# Reading the interface of a minibinder against a bacterial phosphoribosyltransferase domain

The target was a bacterial phosphoribosyltransferase domain-containing protein, and the binder was a helical design of 64 residues.

Target sequence: MECGIPFVSKEGDNHTCWECLTEKRYFRKARAFGVYDGSLMEAIHVFKYGKKAVVSTPLVALLRDTFYHFWGRDNVDLLIPVPLHIKRLRERGFNQAHLLITKWARQDQIPFDGLALSRSRWTQPQTALSRKERKRNIRNAFSVEDSEQIRGKKILLVDDVYTTGSTVNECAKVLMKAEAEWVDVLTLARAV

Starting binder: MSDRERDERLFRAVSELVKRASPELLRQYERAMEENKDDRDARLEKAVWFAVLVRIQEFRRANR

Predicted structure:
């Protein structure tokens, strides 16, 4: 199992990070296009906080290219966005990950379910919390709407930025309990 | 941060990226910015496309 940072160890194999070794991981692998900095960070910022939907098309191209590089064709059964809590959706007016994934799934005719996961419990913004508090804050916040749509499926969770992996791990946990074959994670960027 | 400041950060980051990629690409980028000087949304979309083109080429070379 590997965390979301693309790296190669000095001996040429991927190295499991200390955090991956110290907690149970429910997803198989995570990949990001790049580090959350420079032009990538600024583009995501314009999309996310400037609410400039026009930049979504080139951002979909990044997701698409990353997907075909690491998974290839026909190796994923279902795309699922990481859900945004209803309170955040009301504040922002849309789910940024959902928008990107919907455009991508339509373009490439990949099965997509934006309602497969729900996030029913309000959680505090994680930037104000310690690592321990972030883990506790996100635990049990997610549920699967229909286990039959998940059973036996190779699932790709999609989000814009991977940070600690706690959110995607809780999503993967409920998907694996619904008997997904495996869960992988794709993001545009990873924070370091 | 104002919308203007956010957009200018993107434009500068992309200008630096394409300049490193090639003189021809920098000229194309500057032309696209001037051609769309009165349409900020068009400039934003084109800037991200220039960044995507360079970054995907770099990504594919690094991750063969």
């Amino acid at each position: 199992m590997e965390c979301g940072i693309p790296f190669v160890s000095k001996e040429g194999d991927n190295h499991t990070c200390w955090e991956c070794l110290t907690e149970k991981r429910y997803f198989r692998k995570a990949r990001a296009f790049g580090v959350y900095d420079g032009s990538l960070m600024e583009a995501i910022h314009v999309f996310k906080y400037g609410k400039k939907a026009v930049v979504s098309t080139p951002l979909v191209a990044l997701l698409r290219d990353t997907f075909y590089h690491f998974w290839g064709r026909d190796n994923v059964d279902l795309l699922i966005p990481v859900p945004l809590h209803i309170k955040r959706l009301r504040e922002r007016g849309f789910n940024q990950a959902h928008l990107l994934i919907t455009k991508w799934a339509r373009q490439d005719q990949i099965p997509f379910d934006g309602l497969a996961l729900s996030r029913s419990r309000w959680t505090q913004p994680q930037t104000a919390l310690s690592r321990k508090e972030r883990k506790r804050n996100i635990r049990n916040a997610f549920s699967v709407e229909d286990s039959e749509q998940i059973r036996g499926k190779k699932i790709l969770l999609v989000d814009d930025v991977y940070t600690t992996g706690s959110t995607v791990n809780e999503c993967a946990k409920v998907l694996m309990k619904a008997e997904a074959e495996w869960v992988d994670v794709l993001t545009l960027a990873r924070a370091v | 941060m104002s919308d203007r400041e956010r957009d200018e950060r993107l434009f500068r980051a992309v200008s630096e990226l394409v300049k490193r990629a090639s003189p021809e690409l920098l000229r194309q980028y500057e032309r696209a910015m001037e051609e769309n000087k009165d349409d900020r949304d068009a400039r934003l979309e084109k800037a991200v496309w220039f960044a995507v083109l360079v970054r995907i080429q770099e990504f594919r070379r690094a991750n063969r």

Every structure and outcome here was computed, so effects on binding are informed guesses rather than measurements.

The binder sat against a mostly helical face of the target. On its first helix, R6, R9, L10 and A13 lay along the target's S39 to G50. Its third helix ran from D41, paired with the target's K52, through L44, V48, W49 and V52, to F59 and R60, beside the target's F33, D65, H69 and F70. Each round altered the incumbent, the best design up to that point.

## Round 1: L10V

Taken alone, the L10V variant was predicted to bind less tightly than the starting design. Leucine had rested on the target's E42, A43 and V46, and valine no longer reached A43. Contacts gained elsewhere, including a salt bridge from binder D7 to target K52, evidently did not compensate for the shorter side chain.

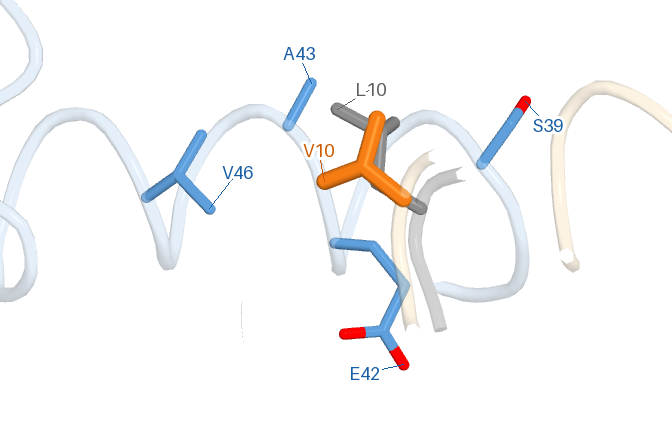
L10V beside the target's S39, E42, A43 and V46, with the old side chain gray, the new one orange and target residues blue. Dashes in these pictures mark polar contacts in a single prediction; the description keeps to bonds found in a majority of the models.

## Round 2: R4E and R55Q

The thing to know about R4E with R55Q is that the pair strengthened the predicted interaction, and this became the incumbent. Position 4, on the first helix, had no lasting target contact before or after. On the third helix, glutamine kept arginine's packing against target F33 and its hydrogen bond to target S39. The contacts did not explain the gain, and neither change could be credited separately.

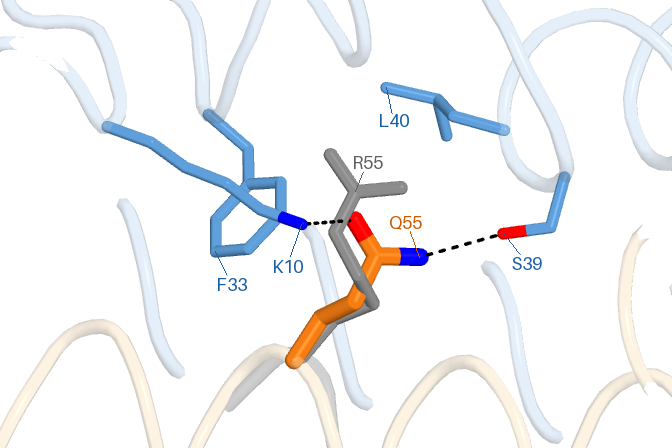
R55Q with the target's K10, F33, S39 and L40.

## Round 3: A62R

According to the structural model, A62R left binding essentially unaffected, and it was not kept. Near the end of the third helix, neither alanine nor arginine engaged the target consistently, although neighboring N63 settled against target H69.

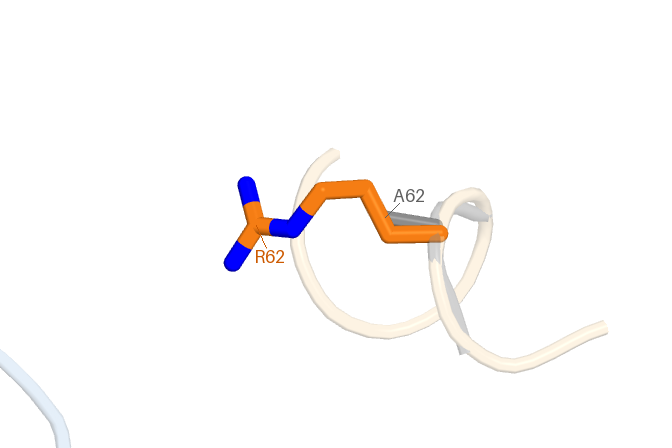
A62R, with no target residue near enough to draw.

## Round 4: D7V and L44K

The variant with D7V and L44K was expected to bind far less tightly than the incumbent, and it could not be placed reliably on the target. D7 had only grazed target V46, whereas L44 had packed against V46 and K52. Lysine there might have crowded one positive charge against another, but removing the nearby aspartate could also have mattered.

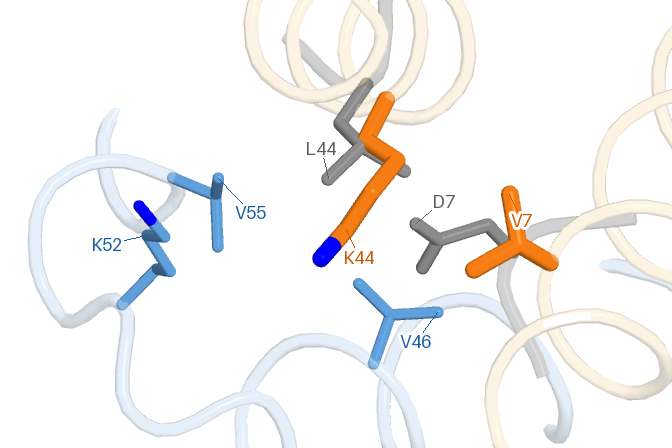
L44K and D7V near the target's V46, K52 and V55.

## Round 5: R9M and L10I

Together, R9M and L10I greatly weakened the predicted interaction, leaving the binder's position uncertain. Methionine could not supply R9's salt bridge to target E42, and isoleucine reshaped the side chain that had fitted against the target's E42, A43 and V46. Either loss could have been responsible.

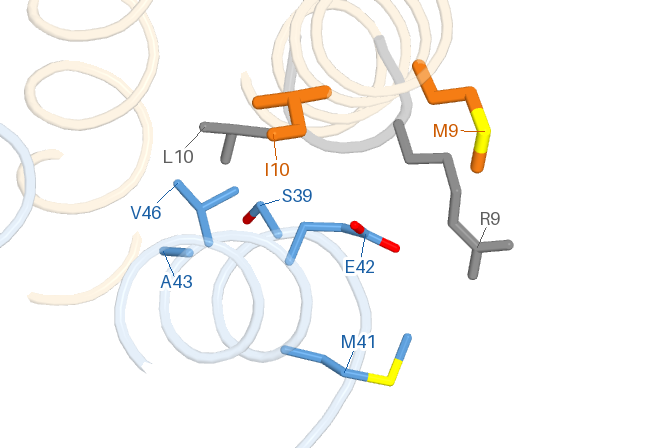
L10I and R9M with the target's S39, M41, E42, A43 and V46.

## Round 6: L17F and Q55V

In the model, L17F with Q55V sharply decreased binding. On the first helix, phenylalanine pressed against target S39, which leucine had only brushed. Valine at binder position 55 still met target F33 but could not hydrogen-bond to S39. Binder A13 also gained target E42, while L44 lost target V46. The added bulk or valine's poor fit in a helix might have shifted the binder, but the two were not separated.

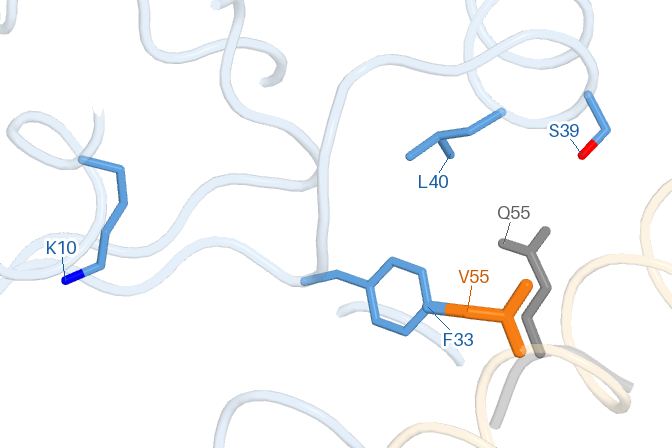
Q55V among the target's K10, F33, S39 and L40.

## Round 7: D7E

By itself, the D7E variant was predicted to bind about as tightly as the incumbent, and it was set aside. Aspartate had skimmed target V46, while the longer glutamate formed a salt bridge with target K52. That lysine already had binder D41 as a partner, which may explain why the new pairing added little.

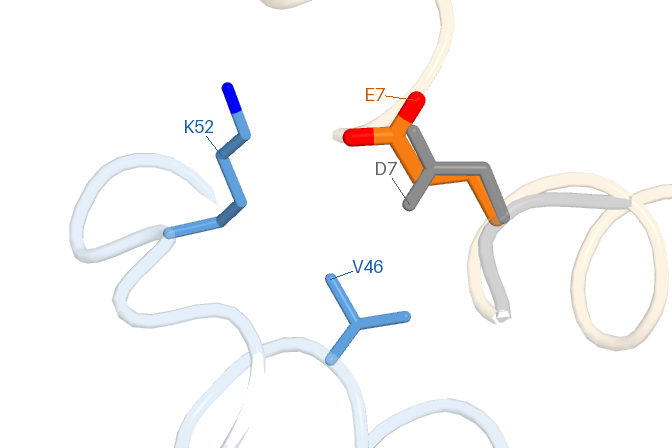
D7E beside the target's V46 and K52.

## Round 8: R9I and E58Y

The combination of R9I and E58Y weakened the computed interaction severely. Isoleucine still touched target E42, but the salt bridge was gone. Position 58, on the third helix, stayed clear of steady target contact with either residue. The lost charge pair was the likelier cause, though an indirect effect of tyrosine remained possible.

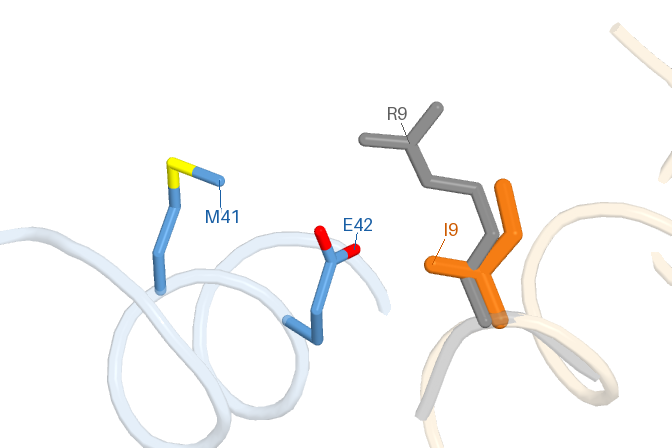
R9I next to the target's M41 and E42.

## Round 9: L10I

According to the model, L10I alone greatly decreased binding, and no dependable placement emerged. This change could therefore have accounted for round 5 without R9M. Isoleucine matches leucine in size but, like valine, branches next to the backbone. The surface formed by the target's E42, A43 and V46 seemed to need leucine's shape as well as its hydrophobicity.

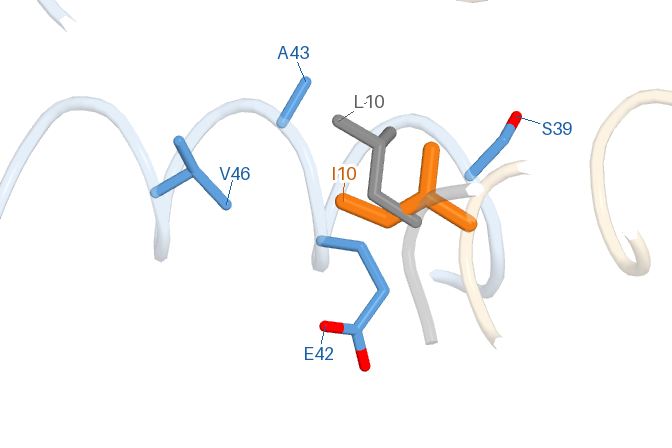
L10I with the target's S39, E42, A43 and V46.

## Round 10: A13H and V14T

The variant carrying A13H and V14T was expected to bind less tightly than the incumbent. Alanine had sat against target S39, and histidine spread onto G38 and E42 as well. Threonine, like valine before it, made only glancing contact with S39. Histidine may have crowded a close approach between helices, or the more polar threonine may have unsettled the binder.

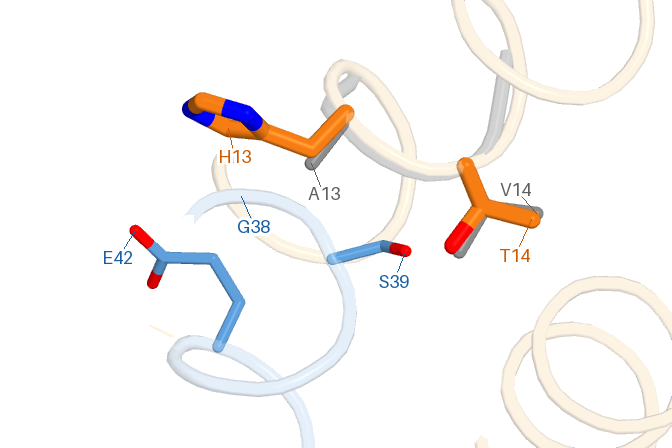
A13H and V14T near the target's G38, S39 and E42.

## Round 11: L10E and V52I

Pairing L10E with V52I drastically weakened the predicted interaction, and the bound arrangement became unreliable. Glutamate put a negative charge where leucine had met the target's acidic E42 and nonpolar A43 and V46, a likely mismatch. Isoleucine also enlarged the side chain that had nestled against the target's P58 and L62, with unknown consequences of its own.

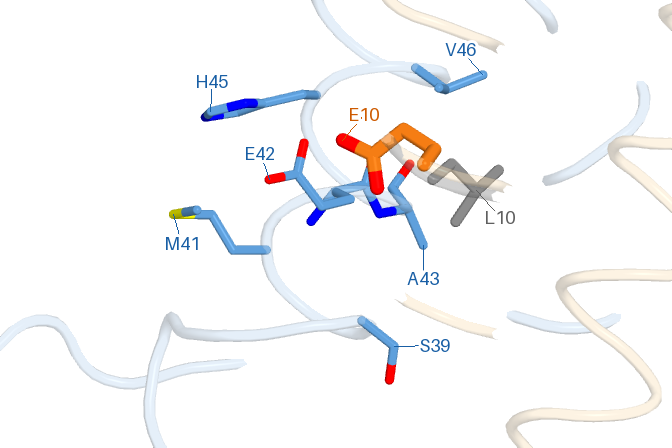
L10E, overlaid on the earlier design's pose, with the target's S39, M41, E42, A43, H45 and V46.

## Round 12: Q55L

In the structural model, Q55L increased binding, and it became the incumbent, retaining R4E. Leucine kept the contact with target F33 and gave up the hydrogen bond to target S39. A nonpolar partner for the aromatic ring was apparently worth more than that bond. Round 6 had therefore probably suffered from valine's shorter, differently branched shape or from L17F.

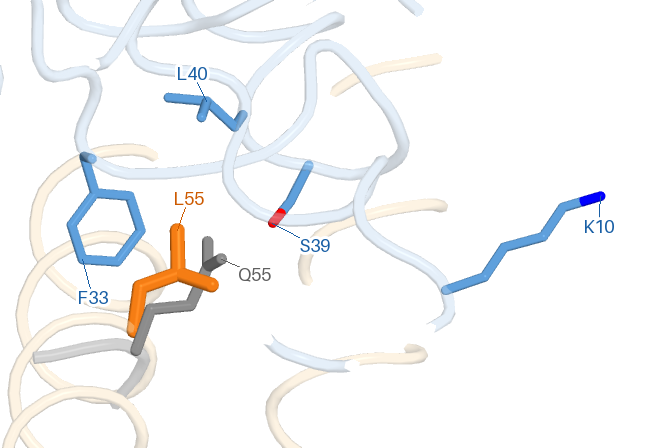
Q55L among the target's K10, F33, S39 and L40.

## Round 13: N63Q

Taken alone, the N63Q variant was expected to bind roughly as tightly as the incumbent, and it was not carried forward. Glutamine lay against target H69, which asparagine had scarcely reached. As in round 3, extra contact at this end of the binder seemed to matter little.

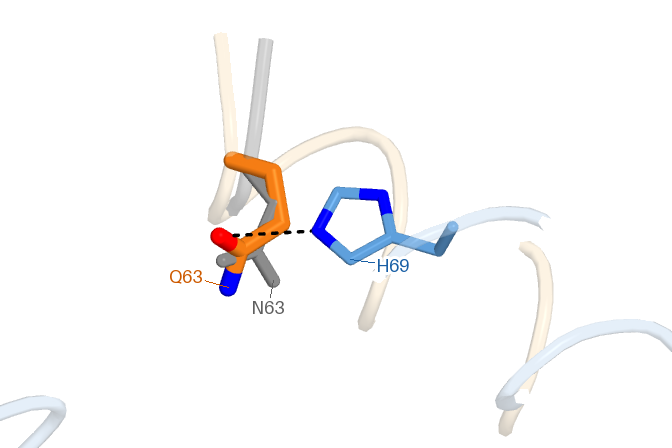
N63Q beside the target's H69.

## Round 14: E45I and V52F

The joint effect of E45I and V52F was a weaker predicted interaction. Isoleucine packed on target V54, as glutamate had. Phenylalanine kept target L62 but traded P58 for A61.

Binder F59 gained target T66, and N63 formed a backbone-mediated hydrogen bond with target H69. However, the salt bridge from D41 to target K52 disappeared, V48 lost target L59, and I56 lost target L62. This suggested that the large ring had displaced the third helix, although E45I could have contributed.

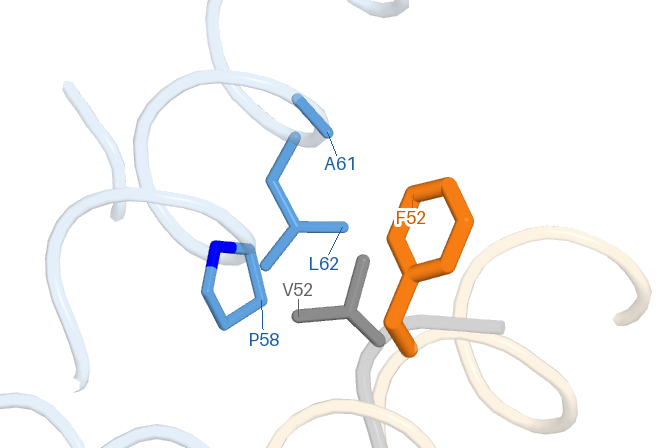
V52F with the target's P58, A61 and L62.

## Round 15: L10Q and R60K

According to the model, L10Q with R60K decreased binding steeply, leaving no trustworthy placement. Glutamine brought a polar amide to leucine's spot against the target's E42, A43 and V46. Lysine kept the positive charge with which R60 had paired with target D65, but shortened its reach. Earlier rounds made position 10 the stronger suspect without clearing R60K.

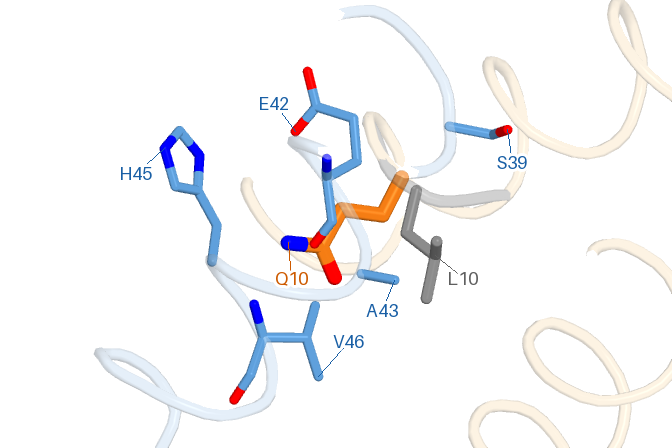
L10Q, overlaid on the earlier design's pose, with the target's S39, E42, A43, H45 and V46.

## The resulting design

The best design overall came from round 12 and differed from the start by R4E and R55L. It was predicted to bind more tightly than the start, with a confidently modelled interface.

Final binder: MSDEERDERLFRAVSELVKRASPELLRQYERAMEENKDDRDARLEKAVWFAVLVLIQEFRRANR

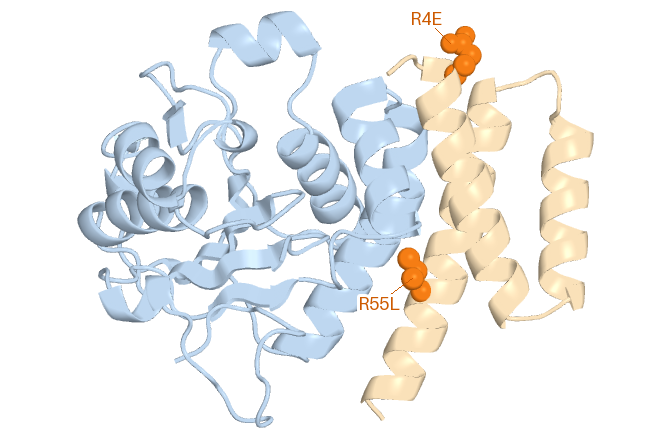
The whole final complex, with the target pale blue, the binder pale orange and side chains that differ from the start as orange spheres.

## What the predictions favored

The predictions most clearly favored leucine at binder position 10, against the target's E42, A43 and V46. Valine and isoleucine each lowered predicted binding alone, and polar replacements fared very poorly in combinations. At position 55, facing target F33, leucine was preferred to glutamine.

Paired changes gave weaker support for a positive R9 opposite target E42, a small A13 against S39, a nonpolar L44 against V46, a compact V52 against P58 and L62, and R60 opposite D65. The binder's R6, D41, V48, W49, I56 and F59 also carried the interface but were never varied.

The results argued against polarity or branching next to the backbone at position 10 and, more tentatively, against bulk at 13 and 52 or removing the charge at 9. Extra contacts at the rim, from positions 7 and 63, brought no clear predicted benefit.